# Designing a helical minibinder against a Paenibacillus DUF4358 protein

The site on this DUF4358 domain-containing protein from Paenibacillus poses a problem of mixed chemistry. Aromatic and aliphatic side chains lie among lysines and arginines, on a surface built partly from helices and partly from loops. A binder has to cover the nonpolar patches while accommodating the charged and polar groups beside them.

Target sequence: MVSKKWVLIGFIMMIGLLSACSSNSAGQALTVAEIQNHMEQKVDFSGVQLRDEGELRKWYGIEPEILEGFVLYTATSNVKADELAILKVKDIRDIAGVMEQIEQRIQAQTVKFKDYRPEEYYLIEKHVLKSKGQFVFFAVSKEADGMEAAYDAAYSY

Starting design, an 80-residue minibinder: SLSEDELEELDEELEIMLFFMLENAEFLLREVRAMPGGDDEEDEELKRRIIRFLKFVIDFIFRLLRRLRERMRERQRRRQ

Predicted starting complex, target first:
């Protein structure tokens, strides 16, 4: 598909024009979609499914209206604990509330798996949860270290 | 009668269904707990009864999941 190369070239040139000053501290230009695209190139997503605003609200208790953007992946099968969330808040003061809601999600998943599926509980125990500027990154996966590395690389400088 | 492979598939489907029921019961429990208490003592008692019922349902589902896991493990031992 030659059209994908043209779209990619146009996107690179657009990014190049906007980033001509090489401002590595201008994290305002970074979007959730850019982190997601980077991650999808490096990490196997075959066991997870992209979820919408309704599932963010229902299972995480996070109102989409406080976010500039988000991606949420949860396991395709509900007997697996795999999750990935990348959230960008509109107001940095909302980071603490988002972190707390994700902690509650971790506890709910712990209760579900701890005594039933030790392998899934092990992944939940080793979760990655961190914030950086307006972003929150959360991962439960055998691929969590790779996901974190991709997230950190998107913040490289 | 169903084959051992068909019984295993049915157990896996039952496991998924029990997990859906568990997740929704836990969601409802969280929603009920978050509801503001009424000014009326009858409303507070109703809330407590609903919470108690949901806890019973959740516990019952966990008991079913435990029995299901035991059955699935025993089937694997017989195949080995």
């Amino acid at each position: 598909m030659v059209s994908k190369k043209w779209v990619l070239i146009g996107f690179i040139m657009m990014i190049g024009l906007l980033s001509a000053c090489s401002s590595n501290s201008a994290g305002q230009a970074l979007t959730v979609a850019e982190i997601q695209n980077h991650m999808e190139q490096k990490v196997d997503f075959s066991g997870v499914q992209l979820r919408d605003e309704g599932e963010l609200r229902k299972w995480y208790g996070i109102e989409p209206e406080i976010l500039e953007g988000f991606v949420l992946y949860t396991a395709t099968s509900n007997v697996k604990a795999d999750e990935l969330a990348i959230l960008k808040v509109k107001d940095i003061r909302d980071i603490a509330g988002v972190m707390e809601q994700i902690e509650q999600r971790i506890q709910a998943q712990t209760v579900k798996f701890k005594d039933y599926r030790p392998e899934e509980y092990y992944l939940i125990e080793k979760h990655v949860l961190k914030s950086k500027g307006q972003f929150v990154f959360f991962a439960v996966s055998k691929e969590a270290d790779g996901m974190e590395a991709a997230y950190d690389a998107a913040y490289s400088y | 009668s169903l084959s051992e492979d068909e019984l295993e598939e049915l157990d896996e489907e039952l496991e998924i269904m029990l997990f859906f029921m568990l997740e929704n019961a836990e969601f409802l429990l969280r929603e009920v707990r978050a509801m503001p208490g009424g000014d009326d003592e009858e409303d507070e008692e109703l809330k407590r009864r609903i919470i108690r019922f949901l806890k019973f349902v959740i516990d019952f589902i966990f008991r079913l999941l435990r029995r299901l896991r035991e059955r699935m493990r025993e089937r694997q031992r017989r195949r080995q």

All structures and binding changes described here were computed, and none was measured in the laboratory. Every edit was made in the binder, and each variant was compared with its parent, the best design up to that point.

## 1. F19I+F62M

F19I+F62M was predicted to destabilize the complex severely, and the parent was kept. The binder's Phe19, on helix 1, had rested against target Asn78, Val79, Lys112, Phe113 and Tyr116, while its Phe62, on helix 2, lay against target Val111 and Lys112. The variant could not be placed reliably. Both edits exchanged a flat ring for a smaller, nonaromatic side chain, which plausibly weakened the packing, but their effects could not be separated.

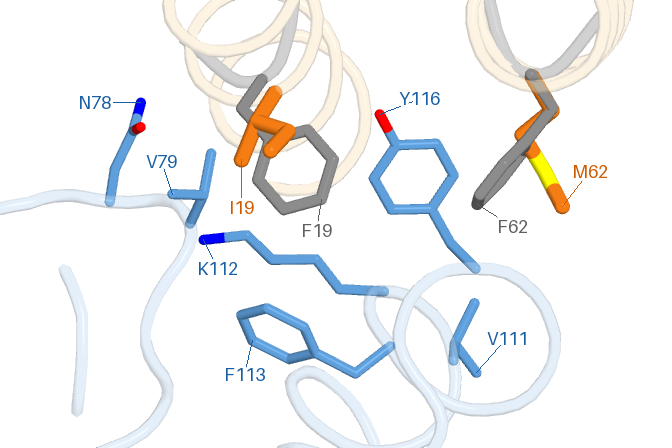
F19I+F62M laid onto the parent's pose near target Val79, Val111, Lys112, Phe113 and Tyr116, with old side chains gray, new ones orange and target residues blue. The close-ups each come from a single predicted structure, whose polar contacts are dashed; only those that persist from model to model count as bonds in the text.

## 2. F19Y+E23I

With F19Y+E23I, predicted binding was greatly reduced, so neither edit was retained. The binder's Glu23, a turn along helix 1 from Phe19, had leaned on target Trp59 and Lys112 and formed a salt bridge with that lysine. Isoleucine cannot supply the charge, and tyrosine adds a hydroxyl to a ring that was already closely surrounded. Either could have been responsible, and no trustworthy binding geometry emerged.

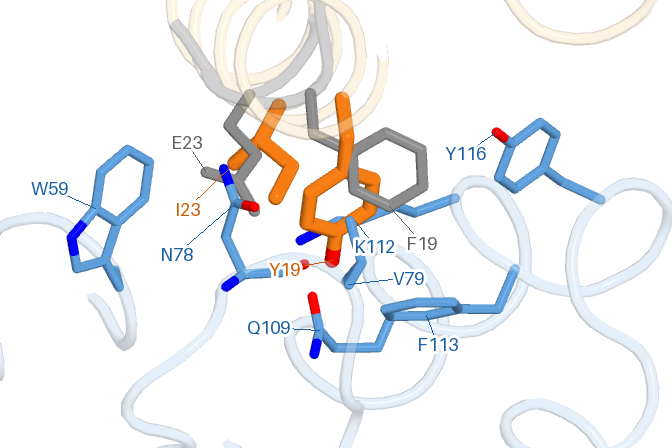
F19Y+E23I laid onto the parent's pose, with target Trp59, Asn78, Val79, Lys112, Phe113 and Tyr116.

## 3. F20K

F20K gave a poorer predicted binder and was dropped. The binder's Phe20, on helix 1, only grazed target Asn78, and lysine did the same, so the contacts did not explain the loss. Added positive charge near a lysine- and arginine-bearing site is one possible cause.

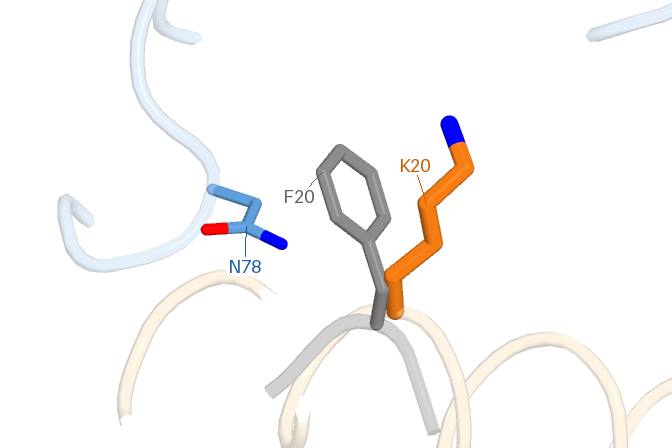
F20K beside target Asn78.

## 4. F27E

The edit F27E was predicted to be damaging, and the parent stood. Further along helix 1, the binder's Phe27 had packed against target Lys58 and Trp59. With glutamate there, the binding arrangement became uncertain. A carboxylate might seem a natural partner for Lys58, but a lysine also offers a stretch of hydrocarbon, and the phenyl ring may have served better by covering it.

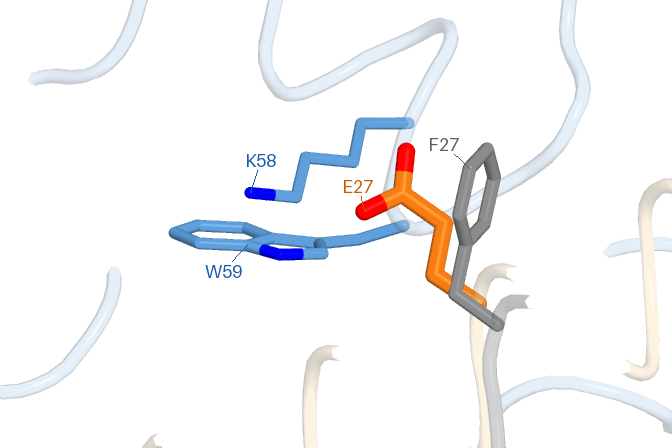
F27E next to target Lys58 and Trp59.

## 5. E15W+F20Q

Predicted binding fell sharply with E15W+F20Q, which was discarded. The binder's Glu15, on helix 1, had packed against target Val79 and Tyr116, hydrogen-bonded to that tyrosine and formed a salt bridge with target Arg117. Tryptophan brings bulk and cannot form that ion pair, while glutamine removed the ring at the marginal position 20. The variant had no dependable pose. Loss of the acid is a reasonable suspect, but it was not tested alone.

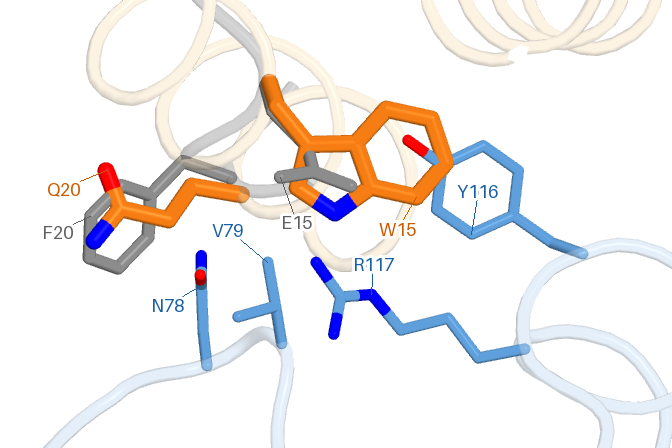
E15W+F20Q laid onto the parent's pose, with target Asn78, Val79, Tyr116 and Arg117.

## 6. F19L

F19L was a much poorer predicted binder and was not carried forward. The binder's Phe19 had bridged the target's Asn78–Val79 loop and the region around Lys112, Phe113 and Tyr116, whereas the leucine variant found no convincing fit. Because leucine is also nonpolar and favors helices, this single edit suggested that the position needs the size and flat shape of the ring as well as hydrophobicity.

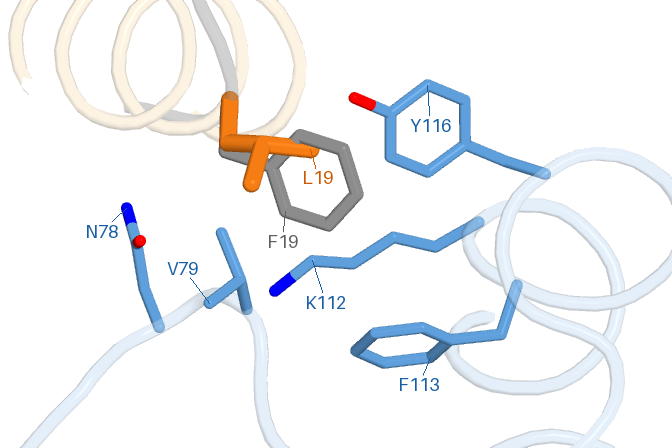
F19L laid onto the parent's pose among target Asn78, Val79, Lys112, Phe113 and Tyr116.

## 7. E23A+F27Y

E23A+F27Y was predicted to destabilize the complex, leaving the parent in place. Alanine at binder position 23 removed the acid that had paired with target Lys112, along with most of the side chain touching target Trp59. Tyrosine at 27 added a hydroxyl to the ring beside target Lys58 and Trp59. The docking was too uncertain to show new contacts, and the loss could not be assigned to either edit.

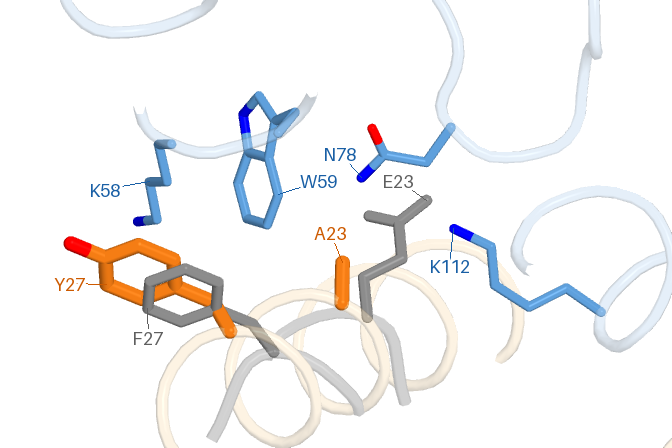
E23A+F27Y with target Lys58, Trp59, Asn78 and Lys112.

## 8. E26A

Predicted binding was essentially unchanged by E26A, and the edit was not adopted. The binder's Glu26, on helix 1, had only brushed target Ala108 and Val111, and alanine made no consistent contact. The acid had no charged partner on the target, which may be why removing it mattered so little.

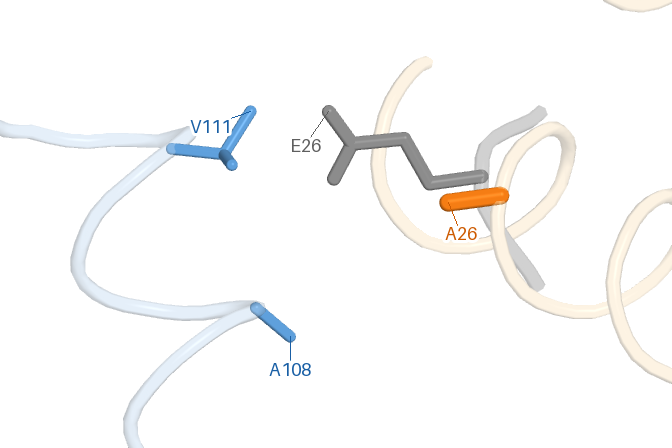
E26A opposite target Ala108 and Val111.

## 9. F19H

F19H was predicted to be highly damaging and was set aside. The packing of the binder's Phe19 against target Val79, Phe113 and their neighbors gave way to an unresolved binding mode. Histidine is flat and aromatic, but smaller and much more polar than phenylalanine. Together with the leucine result, this suggested that the site wants a ring that is both large and nonpolar.

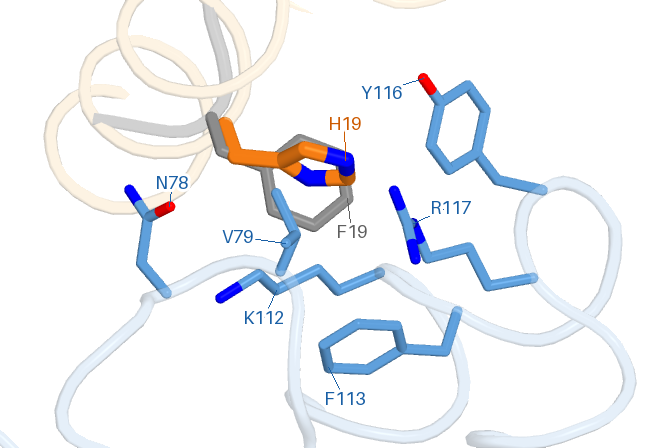
F19H laid onto the parent's pose, with target Asn78, Val79, Lys112, Phe113, Tyr116 and Arg117.

## 10. E23R

E23R greatly reduced predicted binding, so the parent again remained. The edit reversed the charge of the binder residue that had formed a salt bridge with target Lys112, and put a longer side chain next to target Trp59. No reliable complex was obtained. Replacing attraction to the lysine with repulsion is the simplest explanation, although the extra bulk may have contributed.

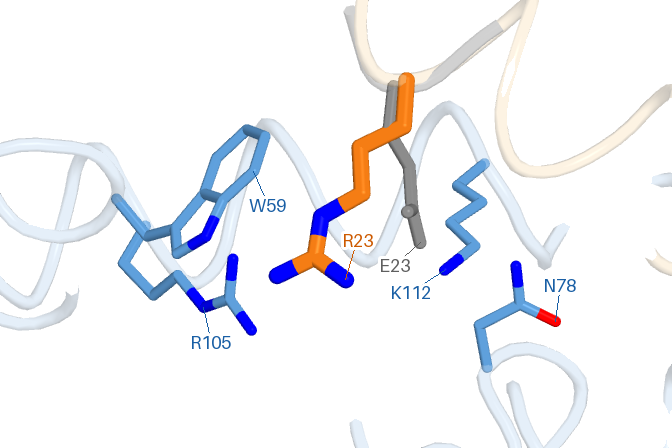
E23R laid onto the parent's pose near target Trp59, Asn78, Arg105 and Lys112.

## 11. E23D

E23D was predicted to stabilize the complex and became the new parent. The binder's Asp23 kept the salt bridge to target Lys112 and the contact with target Trp59. It no longer packed against the lysine, and the binder's Phe27 lost its contact with Trp59, so added contacts did not account for the gain. A shorter, less flexible acid may hold the same ion pair at a lower entropic cost.

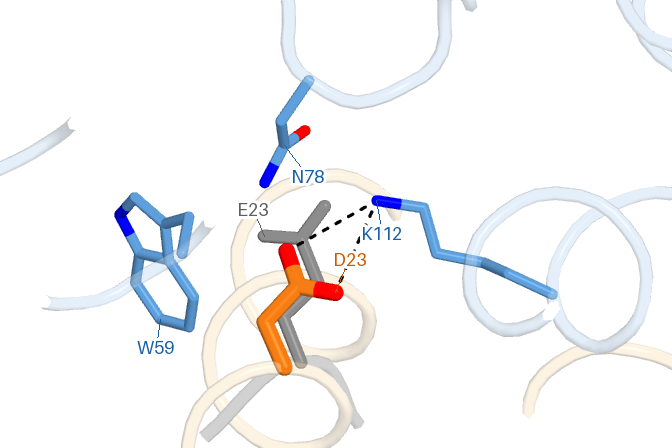
E23D with target Trp59, Asn78 and Lys112.

## 12. R69K

Predicted binding improved with R69K, which was carried forward alongside E23D. On binder helix 2, arginine and lysine both packed against target Tyr116, and both sat near the like charge of target Arg117.

The differences appeared elsewhere in the binder. Phe19 exchanged its contact with target Tyr116 for one with Arg117, Phe62 reached Tyr116, and Phe27 regained target Trp59. Glu15 lost both its packing and its hydrogen bond with Tyr116. The slimmer lysine may have let the binder settle differently around this target loop, even though the charge repulsion remained.

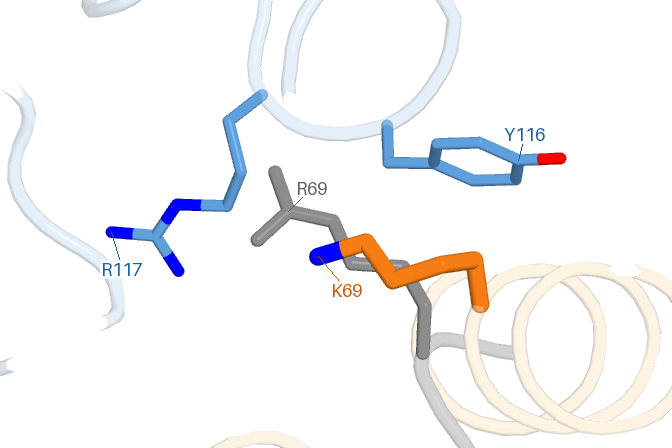
R69K beside target Tyr116 and Arg117.

## 13. F19H+L65I

F19H+L65I was a far poorer predicted binder and was rejected. In this parent, the binder's Phe19 contacted target Asn78, Val79, Lys112, Phe113 and Arg117, and its Leu65, on helix 2, rested on target Tyr116. The variant's placement was unreliable. F19H alone had been highly damaging in the starting design and could explain this result, so little was learned about the β-branched isoleucine at 65.

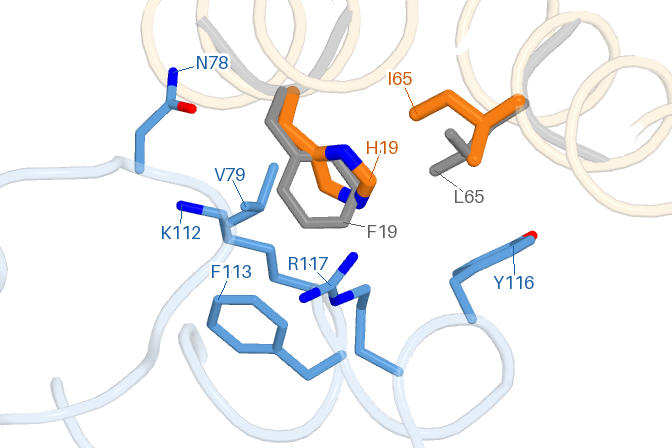
F19H+L65I laid onto the parent's pose, with target Val79, Lys112, Phe113, Tyr116 and Arg117.

## 14. E26F+L64Q

E26F+L64Q was predicted to be advantageous, and both edits entered the parent. The binder's Glu26 had no consistent target contact by this stage, while Phe26 lightly touched target Ala108, Val111 and Lys112. Position 64, on helix 2, made no lasting contact as either leucine or glutamine, and the binder's Phe27 again lost target Trp59.

A ring could suit the small nonpolar patch opposite position 26, and glutamine might have acted through the binder's own structure. The new contacts were too faint to settle the matter, and neither edit was tested alone.

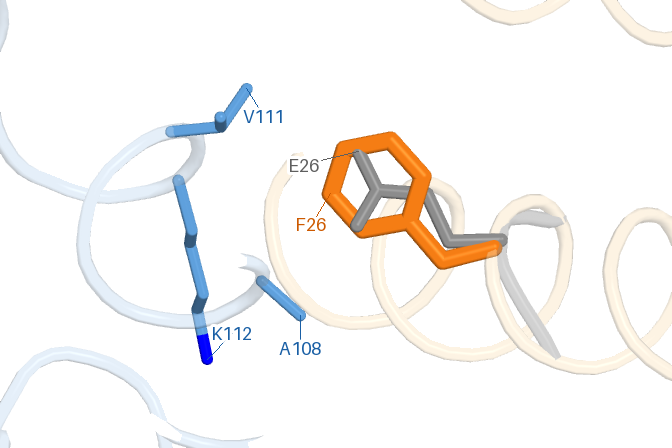
E26F near target Ala108, Val111 and Lys112, with the old binder laid onto the new pose.

## 15. A34R

A34R was predicted to be tolerated, with no clear gain, and was not kept. The binder's Ala34, on helix 1, had made no regular contact with the target. Arginine reached out to hydrogen-bond with target Gln101 and the backbone of target Gly61, and the binder's Phe26 packed onto target Val111. Hydrogen bonds at the rim of an interface may barely repay the cost of displacing water and ordering a long side chain.

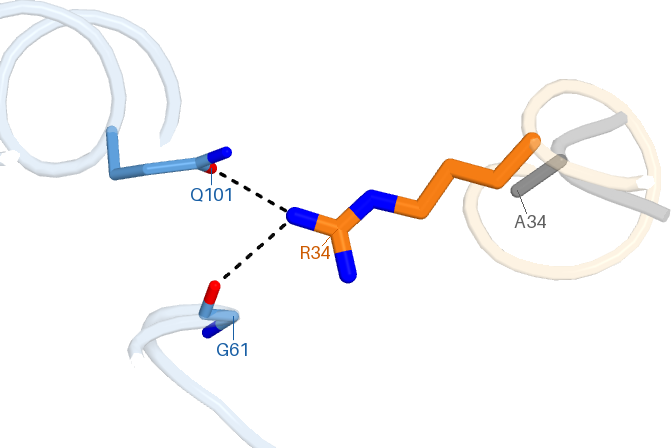
A34R with target Gly61 and Gln101.

## 16. I16V+F62L

I16V+F62L reduced predicted binding, and the parent was retained. On binder helix 1, Val16 preserved the backbone hydrogen bond to target Asn78 but lost the packing of Ile16 on target Val79. Leu62 still contacted target Val111 and Tyr116 and added a backbone hydrogen bond with the latter. The binder's Phe26 also packed onto Val111, and its Arg30 bonded to the backbone of target Arg57. These additions apparently did not make up for two smaller nonpolar side chains, whose separate costs were unresolved.

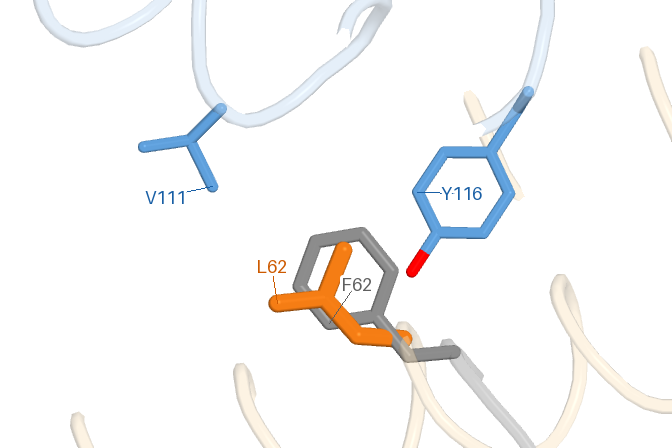
The F62L edit of this variant, beside target Val111 and Tyr116.

## 17. F62L

F62L alone was predicted to destabilize the complex and was not adopted. The binder's Phe62 had spanned target Val111 and Tyr116, whereas leucine reached only the tyrosine. The binder's Phe26 gained packing on Val111, but its Phe19 lost target Arg117. Since leucine did touch both Val111 and Tyr116 in the preceding variant, the ring's advantage probably lay in how fully it filled this space. F62L could also account for that variant's loss, leaving the effect of I16V open.

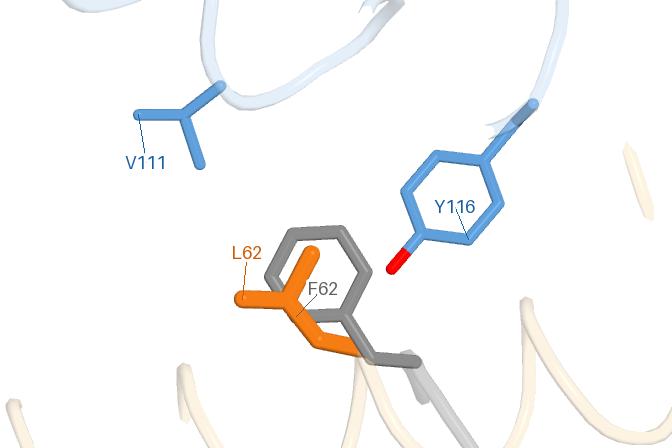
F62L with target Val111 and Tyr116.

## The final design and what the target wants

The best design was variant 14, carrying E23D+E26F+L64Q+R69K. It was a far better predicted binder than the starting design, and its interface was modelled with confidence.

Final design: SLSEDELEELDEELEIMLFFMLDNAFFLLREVRAMPGGDDEEDEELKRRIIRFLKFVIDFIFRQLRRLKERMRERQRRRQ

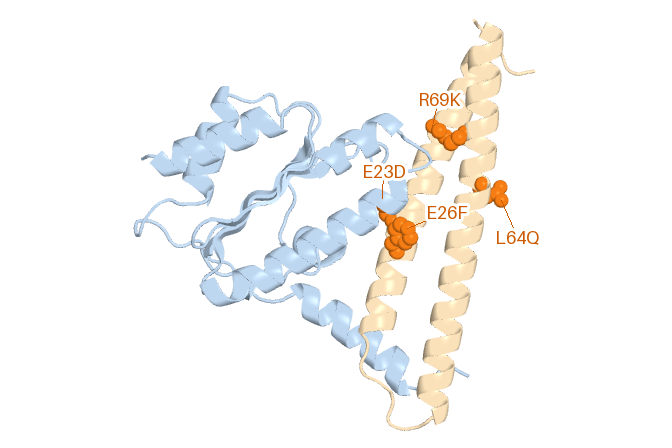
The whole final complex, with the target pale blue, the binder pale orange and the side chains that differ from the start as orange spheres.

The predictions favor an interface built around phenylalanine at binder position 19, set among target Asn78, Val79, Lys112, Phe113 and Arg117. They also favor phenylalanine at 62, across target Val111 and Tyr116, and at 27, against target Lys58. Beside these rings they favor an acid at 23 to pair with target Lys112, with aspartate ahead of glutamate, and lysine over arginine at 69, against target Tyr116. Phe26 and Gln64 are supported only as a pair.

Other binder residues completed the modelled interface without being tested individually. Glu15 paired with target Arg117, while Ile16, Leu22 and Leu65 packed on target Val79, Lys112 and Tyr116, respectively. Asn24 hydrogen-bonded to target Lys58, and Arg30 to its backbone.

The predictions argue most strongly against replacing the binder's Phe19 or putting a positive charge at 23. They also disfavor leucine at 62, glutamate at 27 and lysine at 20, and they offer no reward for extra rim hydrogen bonds from 34. Overall, they favor large nonpolar rings on the target's hydrophobic patches, with a short acid facing its Lys112.